# Design review: a nanobody against a Comamonadaceae addiction module component

Target sequence (possibly one domain of the protein): MTTTLRYLDFDYSEDTEDHGTFDAMASTPPERTPEVEAEIALVLAWAEATFPGARGALDEGAMWDCDVQRTREENPRLDTLTLSLSGTADFCAALRERFGLD

Starting nanobody, numbered sequentially along the chain: ELQLVESGGGLVQAGGSLTVSCAASGFTFSDRAMGWSRQAPGKERELVAGIDVFGDTVYADTVKGRFTISRDNAKNTLYLQMNSLKPEDTAMYYCARFRGKTFYSGGEDYWGQGTQVTVSG

Co-folded model of the target and the binder:
Amino acid sequence: MTTTLRYLDFDYSEDTEDHGTFDAMASTPPERTPEVEAEIALVLAWAEATFPGARGALDEGAMWDCDVQRTREENPRLDTLTLSLSGTADFCAALRERFGLD
Amino acid sequence: ELQLVESGGGLVQAGGSLTVSCAASGFTFSDRAMGWSRQAPGKERELVAGIDVFGDTVYADTVKGRFTISRDNAKNTLYLQMNSLKPEDTAMYYCARFRGKTFYSGGEDYWGQGTQVTVSG
């Protein structure tokens, strides 16, 4: 089953191992921030449910990890939320399938 | 082929109004945030107005209240209505496409050739 994301646009990169990283950003007026946060939470909840207990440092044997940042810009006033997801090949394939990333 | 073609620029007296347009082709217009940037001689390009796929708009402080961005997804066209023009608005105005559905810093991935707006007086 594939879920289309409204706000997050992912870019993919890989290192010299079988690990990859998906980076997404959304810059919206602050009034939209709760909707973007809910979408990030939806993705992270999926990851935890699909790979329970497997989040952490990839070089220590975990299957995935994440980073979430928010910054505020002025003129124009925008909230930028960034979601970074890194993981094993299995994690990356599952993420692509679940959210239709390609 | 991906194209952004601006039109509607010209010479206008201070206090006047002008509408510039951008015809888009070669991509799914409705899936992209779009914007207008401008560059005056000797100055850096600045984002003037943006509109995302959700209809949210943003404006630089220098144009807020005077300029209005809009889009017509059925015609693949972006507009900028400029009112109460000042000589400081004189610049080349560029239609810009963002990488995704929302704005983000450094997120423009394509610009048109621009249309010149010159405000005299």

All structures and binding changes described here were predicted by computer, and none was measured in the lab.

## CDR3 and CDR2 along the target's strands

Within the binder, the Thr102Met edit decreased predicted affinity for the target. In CDR3, Thr102 had rested against target Ala26, Ser27 and Thr28 and hydrogen-bonded to the Ser27 backbone. Methionine is longer and has no hydroxyl, so it probably fitted this close contact poorly, although the variant could not be placed reliably enough to confirm that. The starting design remained the current lead.

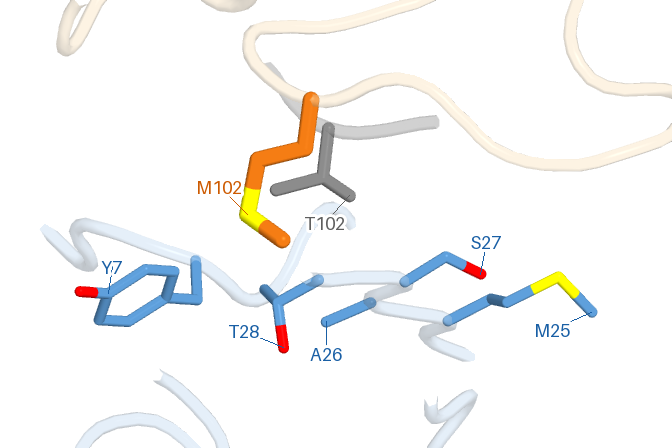
Thr102Met beside target Ala26, Ser27 and Thr28, with the old side chain gray, the new one orange and target residues blue. Here and below, any dashes link polar atoms that lie close in one sampled model; only those that persist from model to model count as bonds in the text.

The variant combining Phe54Leu and Gly100Ser was predicted to bind less strongly than the current lead. Phe54 in CDR2 had lain against target Arg6 and Tyr7, while Gly100 in CDR3 only grazed target Asp9. No dependable complex emerged. A lost aromatic face or a less flexible loop could each have been responsible.

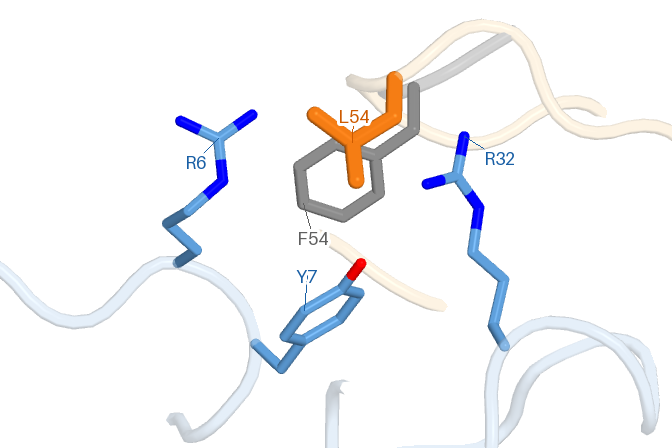
Phe54Leu near target Arg6, Tyr7 and Arg32.

Against the target, the Tyr104Phe form was computed to perform on a par with the current lead and was not kept. Tyrosine had packed against target Met25, whereas phenylalanine just brushed Met25 and Ser27. The hydroxyl therefore seemed to contribute little at this CDR3 position.

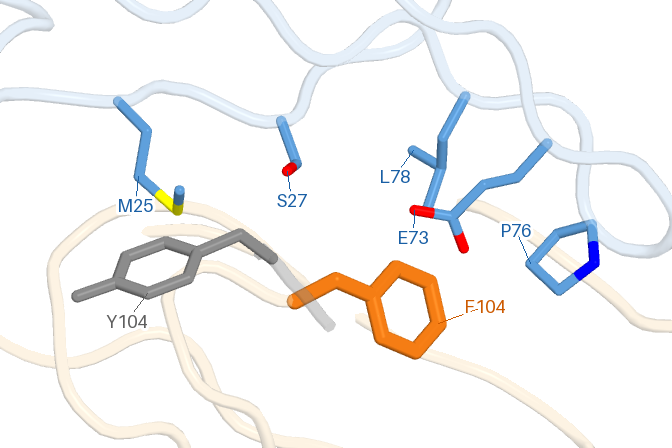
Tyr104Phe near target Met25 and Ser27.

For Phe103Leu with Ser105Ile, the predicted consequence for binding was a gain. Leu103 kept the backbone-to-backbone hydrogen bond with target Ser27 but gave up a further bond to that residue and the packing on target Leu78. Binder Thr102 also lost touch with target Thr28. However, where Ser105 had hardly reached target Glu73, Ile105 settled against target Pro76 and Leu78. That nonpolar contact may have outweighed the losses, though neither edit was tested alone. Both entered the current lead.

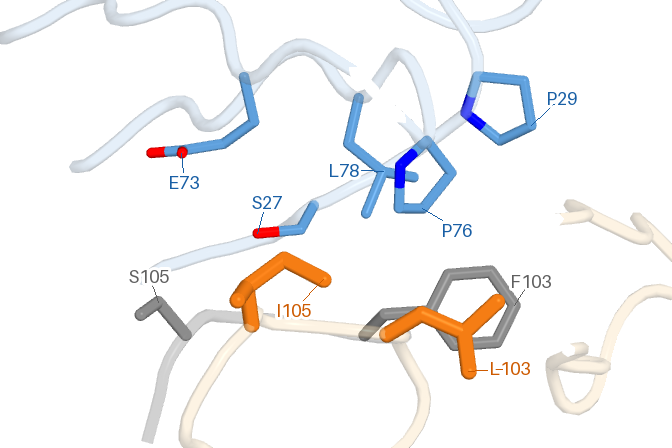
Phe103Leu and Ser105Ile with target Ser27, Glu73, Pro76 and Leu78.

Carrying Tyr104Asn, the binder was expected to be much the same as the current lead, which stayed in place. Tyr104 had contacted target Met25 and Thr80 in this background. Asparagine retained only Met25, while binder Thr102 regained target Thr28. An aromatic ring was apparently dispensable here.

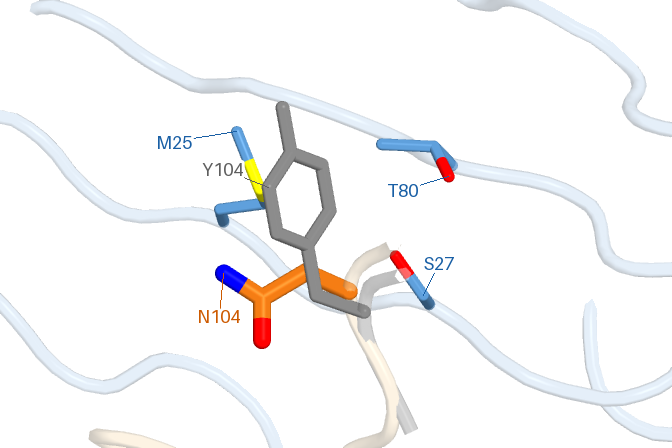
Tyr104Asn near target Met25, Ser27 and Thr80.

Together, Asp52Ser, Val58Trp and Ile105Val greatly decreased predicted affinity. In CDR2, Asp52 had only skimmed target Pro29, but Val58 had shared the target's Pro76 and Leu78 patch with binder Ile105. Tryptophan may have crowded that patch while the shorter valine covered less of it. Without a trustworthy bound structure, the cause stayed open.

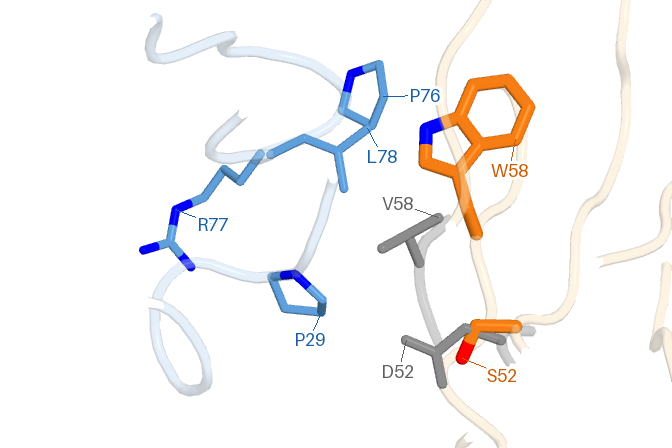
Val58Trp and Asp52Ser with target Pro29, Pro76 and Leu78.

The Arg99Lys variant was modelled as binding about as strongly as the current lead and was set aside. Arg99 in CDR3 had formed a salt bridge with target Asp11 in the starting design, but here neither side chain held a steady contact. The edit also preserved the positive charge.

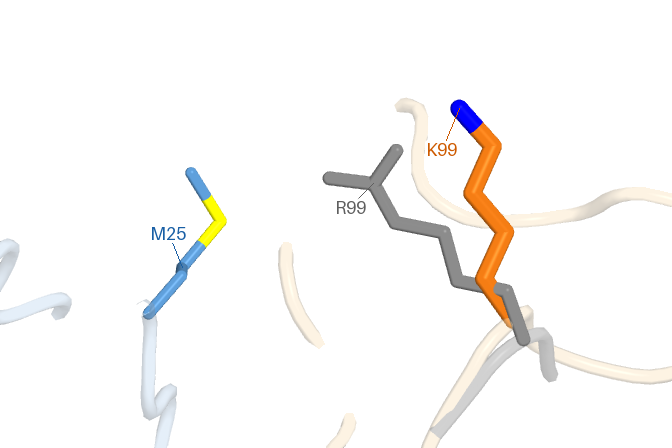
Arg99Lys near target Met25.

The Tyr104Leu form performed better than the current lead in the prediction and replaced it. Tyrosine had touched target Met25 and Thr80, whereas leucine lay along Met25, Ala26 and Ser27. Next door, binder Ile105 shifted from target Pro76 and Leu78 to Glu73. Since phenylalanine and asparagine had made little difference, leucine's branched, nonpolar shape probably suited this strand in a way that hydrophobicity or smaller size alone did not.

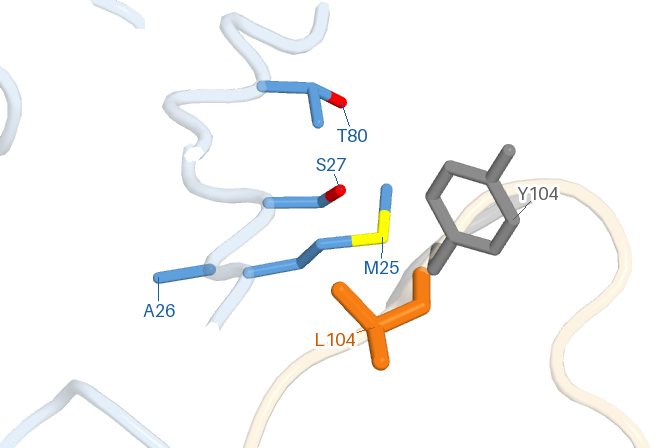
Tyr104Leu with target Met25, Ala26, Ser27 and Thr80.

Thr102Asn brought a large loss in computed binding. Threonine had been seated on target Ala26 and Ser27, with a hydrogen bond to the Ser27 backbone, and the variant yielded no credible binding arrangement. Asparagine can also form hydrogen bonds, so this result and the earlier methionine suggested that threonine's compact shape mattered too.

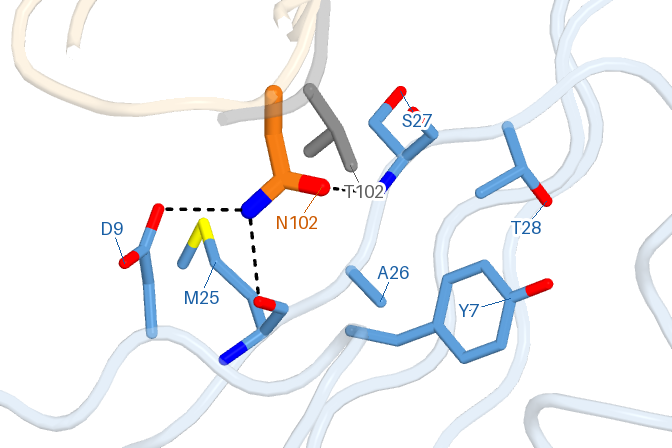
Thr102Asn near target Tyr7, Ala26, Ser27 and Thr28.

With Val53Ala and Leu104Asn, the nanobody was predicted to be a far weaker binder than the current lead. Position 53 in CDR2 made no lasting target contact in either form. Asn104 kept target Met25 and hydrogen-bonded to the Ser27 backbone, but lost leucine's packing on Ala26 and Ser27. Binder Lys101 lost its bond to the target Arg6 backbone, although binder Leu47 and Leu103 picked up target Pro76 and Leu78, respectively. Removing Leu104 plausibly cost something, and Val53Ala may have altered CDR2 indirectly.

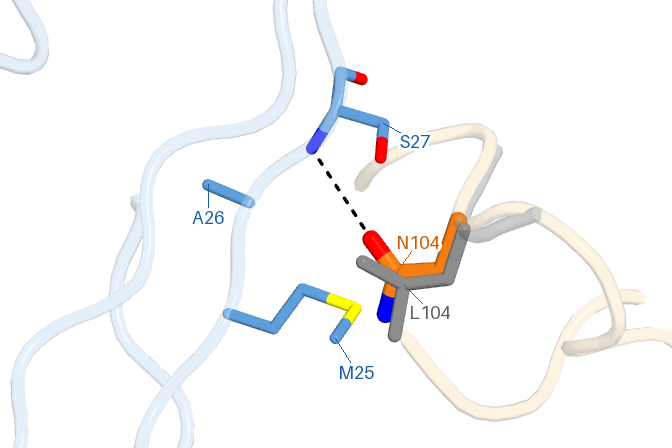
Leu104Asn beside target Met25, Ala26 and Ser27.

The edits Val58Leu, Lys101Asn and Leu104Ser sharply lowered modelled affinity. Lys101 had hydrogen-bonded to the target Arg6 backbone and engaged target Asp9 through packing, a salt bridge and a bond from its own backbone. Asparagine lacks lysine's reach and charge. Val58 had covered target Pro76 and Leu78, and Leu104 the target strand from Met25 to Ser27. With all these sites altered and the variant's placement uncertain, no single edit could be blamed.

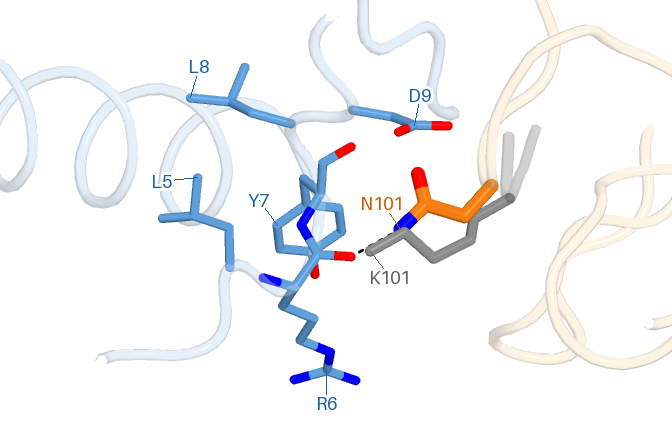
Lys101Asn alongside target Leu5 through Asp9.

## CDR3 and the surface around target Glu73

The variant with Gly100Leu, Leu104Lys and Ile105Leu was predicted to bind less strongly than the current lead. Leu100 turned a glancing contact with target Asp9 into packing on Asp9 and Met25, and Leu105 added target Pro76 and Leu78 to Glu73. Lys104 kept target Met25 but let go of Ala26 and Ser27. A charge may have suited that strand poorly, and the added contacts elsewhere did not translate into a better result.

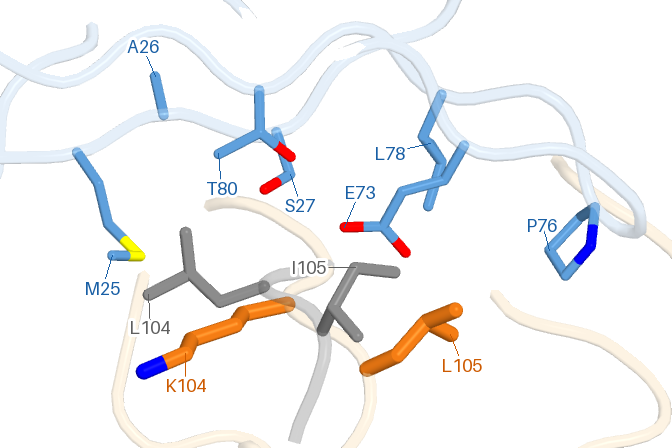
Ile105Leu and Leu104Lys with target Met25, Ser27, Glu73, Pro76 and Leu78.

Against the target, the form bearing Arg99Lys, Gly106Arg and Asp109Ile was computed to outperform the current lead, and all three edits were carried forward. Gly106 had made no stable contact, but Arg106 lay against target Glu73 and formed a salt bridge with it. Lys99 paired with target Asp11, as Arg99 had in this background, and position 109 stayed off the interface.

Binder Leu47 gained target Pro76, and binder Leu103 and Ile105 gained target Leu78. Meanwhile, Lys101 lost its salt bridge to target Asp9, and Leu104 its contact with target Ser27. The new charge pair was a plausible source of the gain, but Gly106Arg was never isolated.

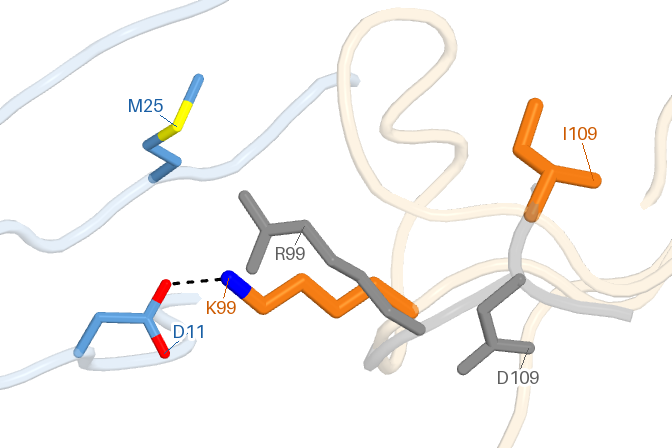
Arg99Lys and Asp109Ile with target Asp11 and Met25.

For Asp56Gly, Lys101Gln and Leu103Gly, the predicted result was a large loss of binding. Asp56 in CDR2 had contacted target Pro29 and formed a salt bridge with target Arg32. Lys101 had bonded to the target backbone at Leu5 and Arg6 and engaged Tyr7 and Asp9, while Leu103 had held target Ser27 and Leu78. No reliable complex was obtained. Lost charges, lost packing and looser glycine-containing loops could all have contributed.

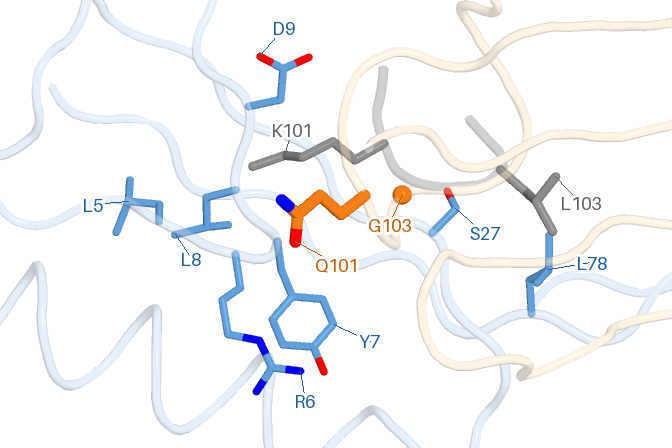
Lys101Gln and Leu103Gly with target Leu5 through Asp9, Ser27 and Leu78.

Carrying Ile105Arg and Arg106Pro, the binder was expected to be weaker than the current lead. Arg105 took over the salt bridge to target Glu73 but lacked isoleucine's packing on Glu73 and Leu78. Pro106 made no persistent contact, and binder Leu104 lost target Ala26. A charge pair without the surrounding packing seemed insufficient, though proline may also have constrained the loop.

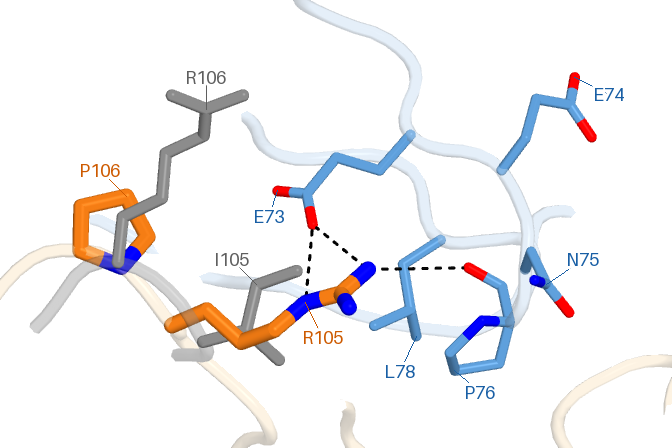
Ile105Arg and Arg106Pro near target Glu73, Pro76 and Leu78.

## Around target Ser27 and Tyr7

Within the binder, Thr102Asn and Leu103Phe greatly reduced predicted affinity. Asn102 kept target Ala26 and Ser27 and added a bond to the Tyr7 backbone, but lost Thr28. Phe103 retained leucine's contacts and added others with target Ser27 and Pro29, and binder Lys101 gained target Arg6 packing and the Asp9 salt bridge. In CDR2, however, Phe54 lost target Arg32 and Asp56 lost target Pro29. These contacts did not explain so large a drop, although it matched the result for Thr102Asn alone.

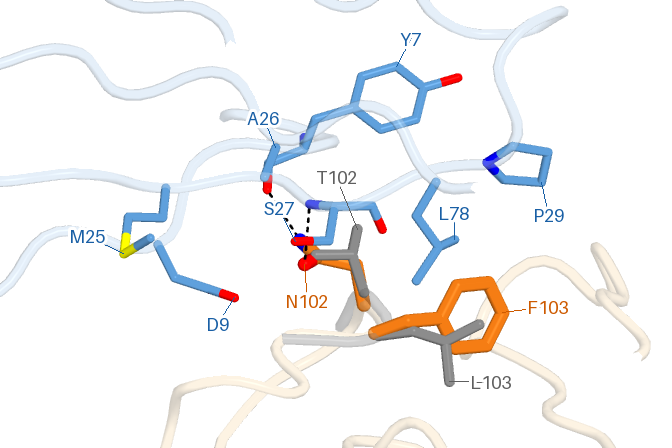
Thr102Asn and Leu103Phe with target Tyr7, Ser27, Pro29 and Leu78.

## CDR2, CDR1 and their surroundings

The Thr57Ile variant was predicted to bind about as strongly as the current lead and was not adopted. Neither side chain at this CDR2 position steadily touched the target. Binder Lys101 recovered its salt bridge to target Asp9, without evident benefit.

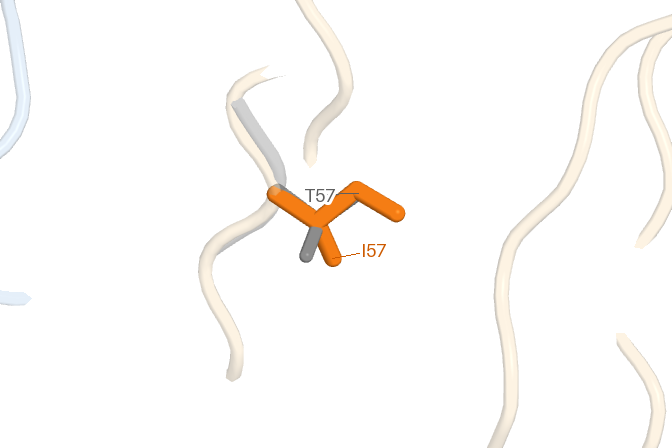
Thr57Ile, with no target residue close enough to draw.

The form with Phe54Trp and Thr102Asn performed far worse than the current lead in the prediction. Trp54 kept target Arg6 and Tyr7 but lost Arg32. Asn102 again exchanged target Thr28 for a bond to the Tyr7 backbone. Binder Lys101 lost its bonds to the target Leu5 and Arg6 backbone, while binder Arg106 gained target Thr71. Because Thr102Asn had been so damaging alone, this variant said little about tryptophan.

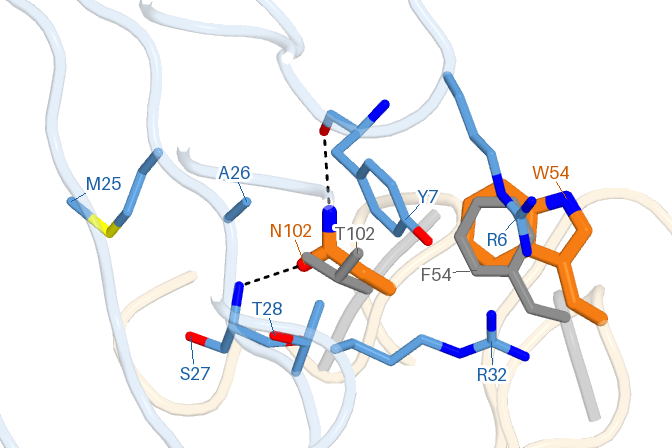
Thr102Asn and Phe54Trp with target Arg6, Tyr7, Ser27 and Arg32.

The binder edit Arg32Tyr, in CDR1, made no appreciable difference to computed binding and was not retained. Neither arginine nor tyrosine kept contact with the target, consistent with a position outside the interface.

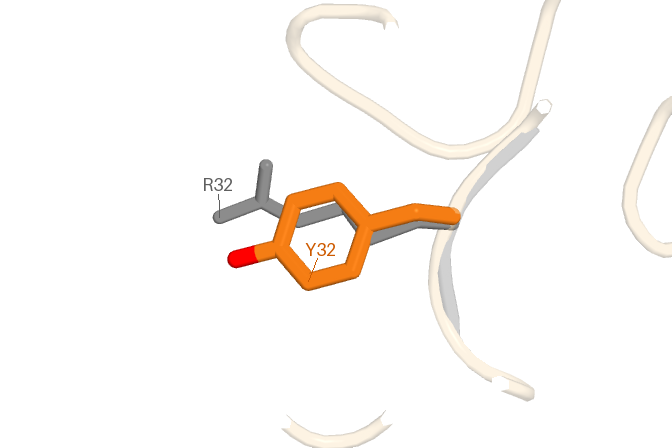
Binder Arg32Tyr, with no target residue near enough to show.

## The interface as a whole

The best design carried Arg99Lys, Phe103Leu, Tyr104Leu, Ser105Ile, Gly106Arg and Asp109Ile, all in CDR3. It was predicted to bind far better than the starting nanobody, with moderate confidence in the modelled interface.

Final sequence: ELQLVESGGGLVQAGGSLTVSCAASGFTFSDRAMGWSRQAPGKERELVAGIDVFGDTVYADTVKGRFTISRDNAKNTLYLQMNSLKPEDTAMYYCARFKGKTLLIRGEIYWGQGTQVTVSG

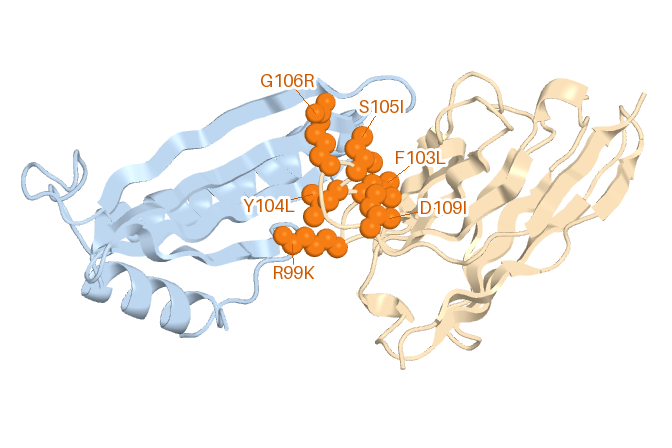
The final complex, with the target pale blue, the binder pale orange and side chains that differ from the start as orange spheres.

The predictions favored a CDR3 laid along target Met25 to Thr28, with compact, hydrogen-bonding Thr102, a backbone bond from position 103 to target Ser27, and branched, nonpolar Leu104. Leu103 and Ile105, together with binder Leu47 and Val58, covered the nonpolar patch at target Pro76 and Leu78.

Around that core, the favored design placed long basic side chains: Lys99 at target Asp11, Lys101 along target Leu5 to Asp9, and Arg106 at target Glu73. It also kept aromatic Phe54 against target Arg6 and Tyr7, acidic Asp56 against target Arg32, and the untested framework contact of Asp61 with target Asn75. The preferences at positions 102 and 104 were the best supported, since most others rested on combined edits.

The predictions argued against methionine or asparagine at binder position 102, even where asparagine offered an extra hydrogen bond. More tentatively, they disfavored enlarging Val58, replacing Leu104 with a polar or charged residue, and removing the charges of Asp56, Lys101 or Arg106.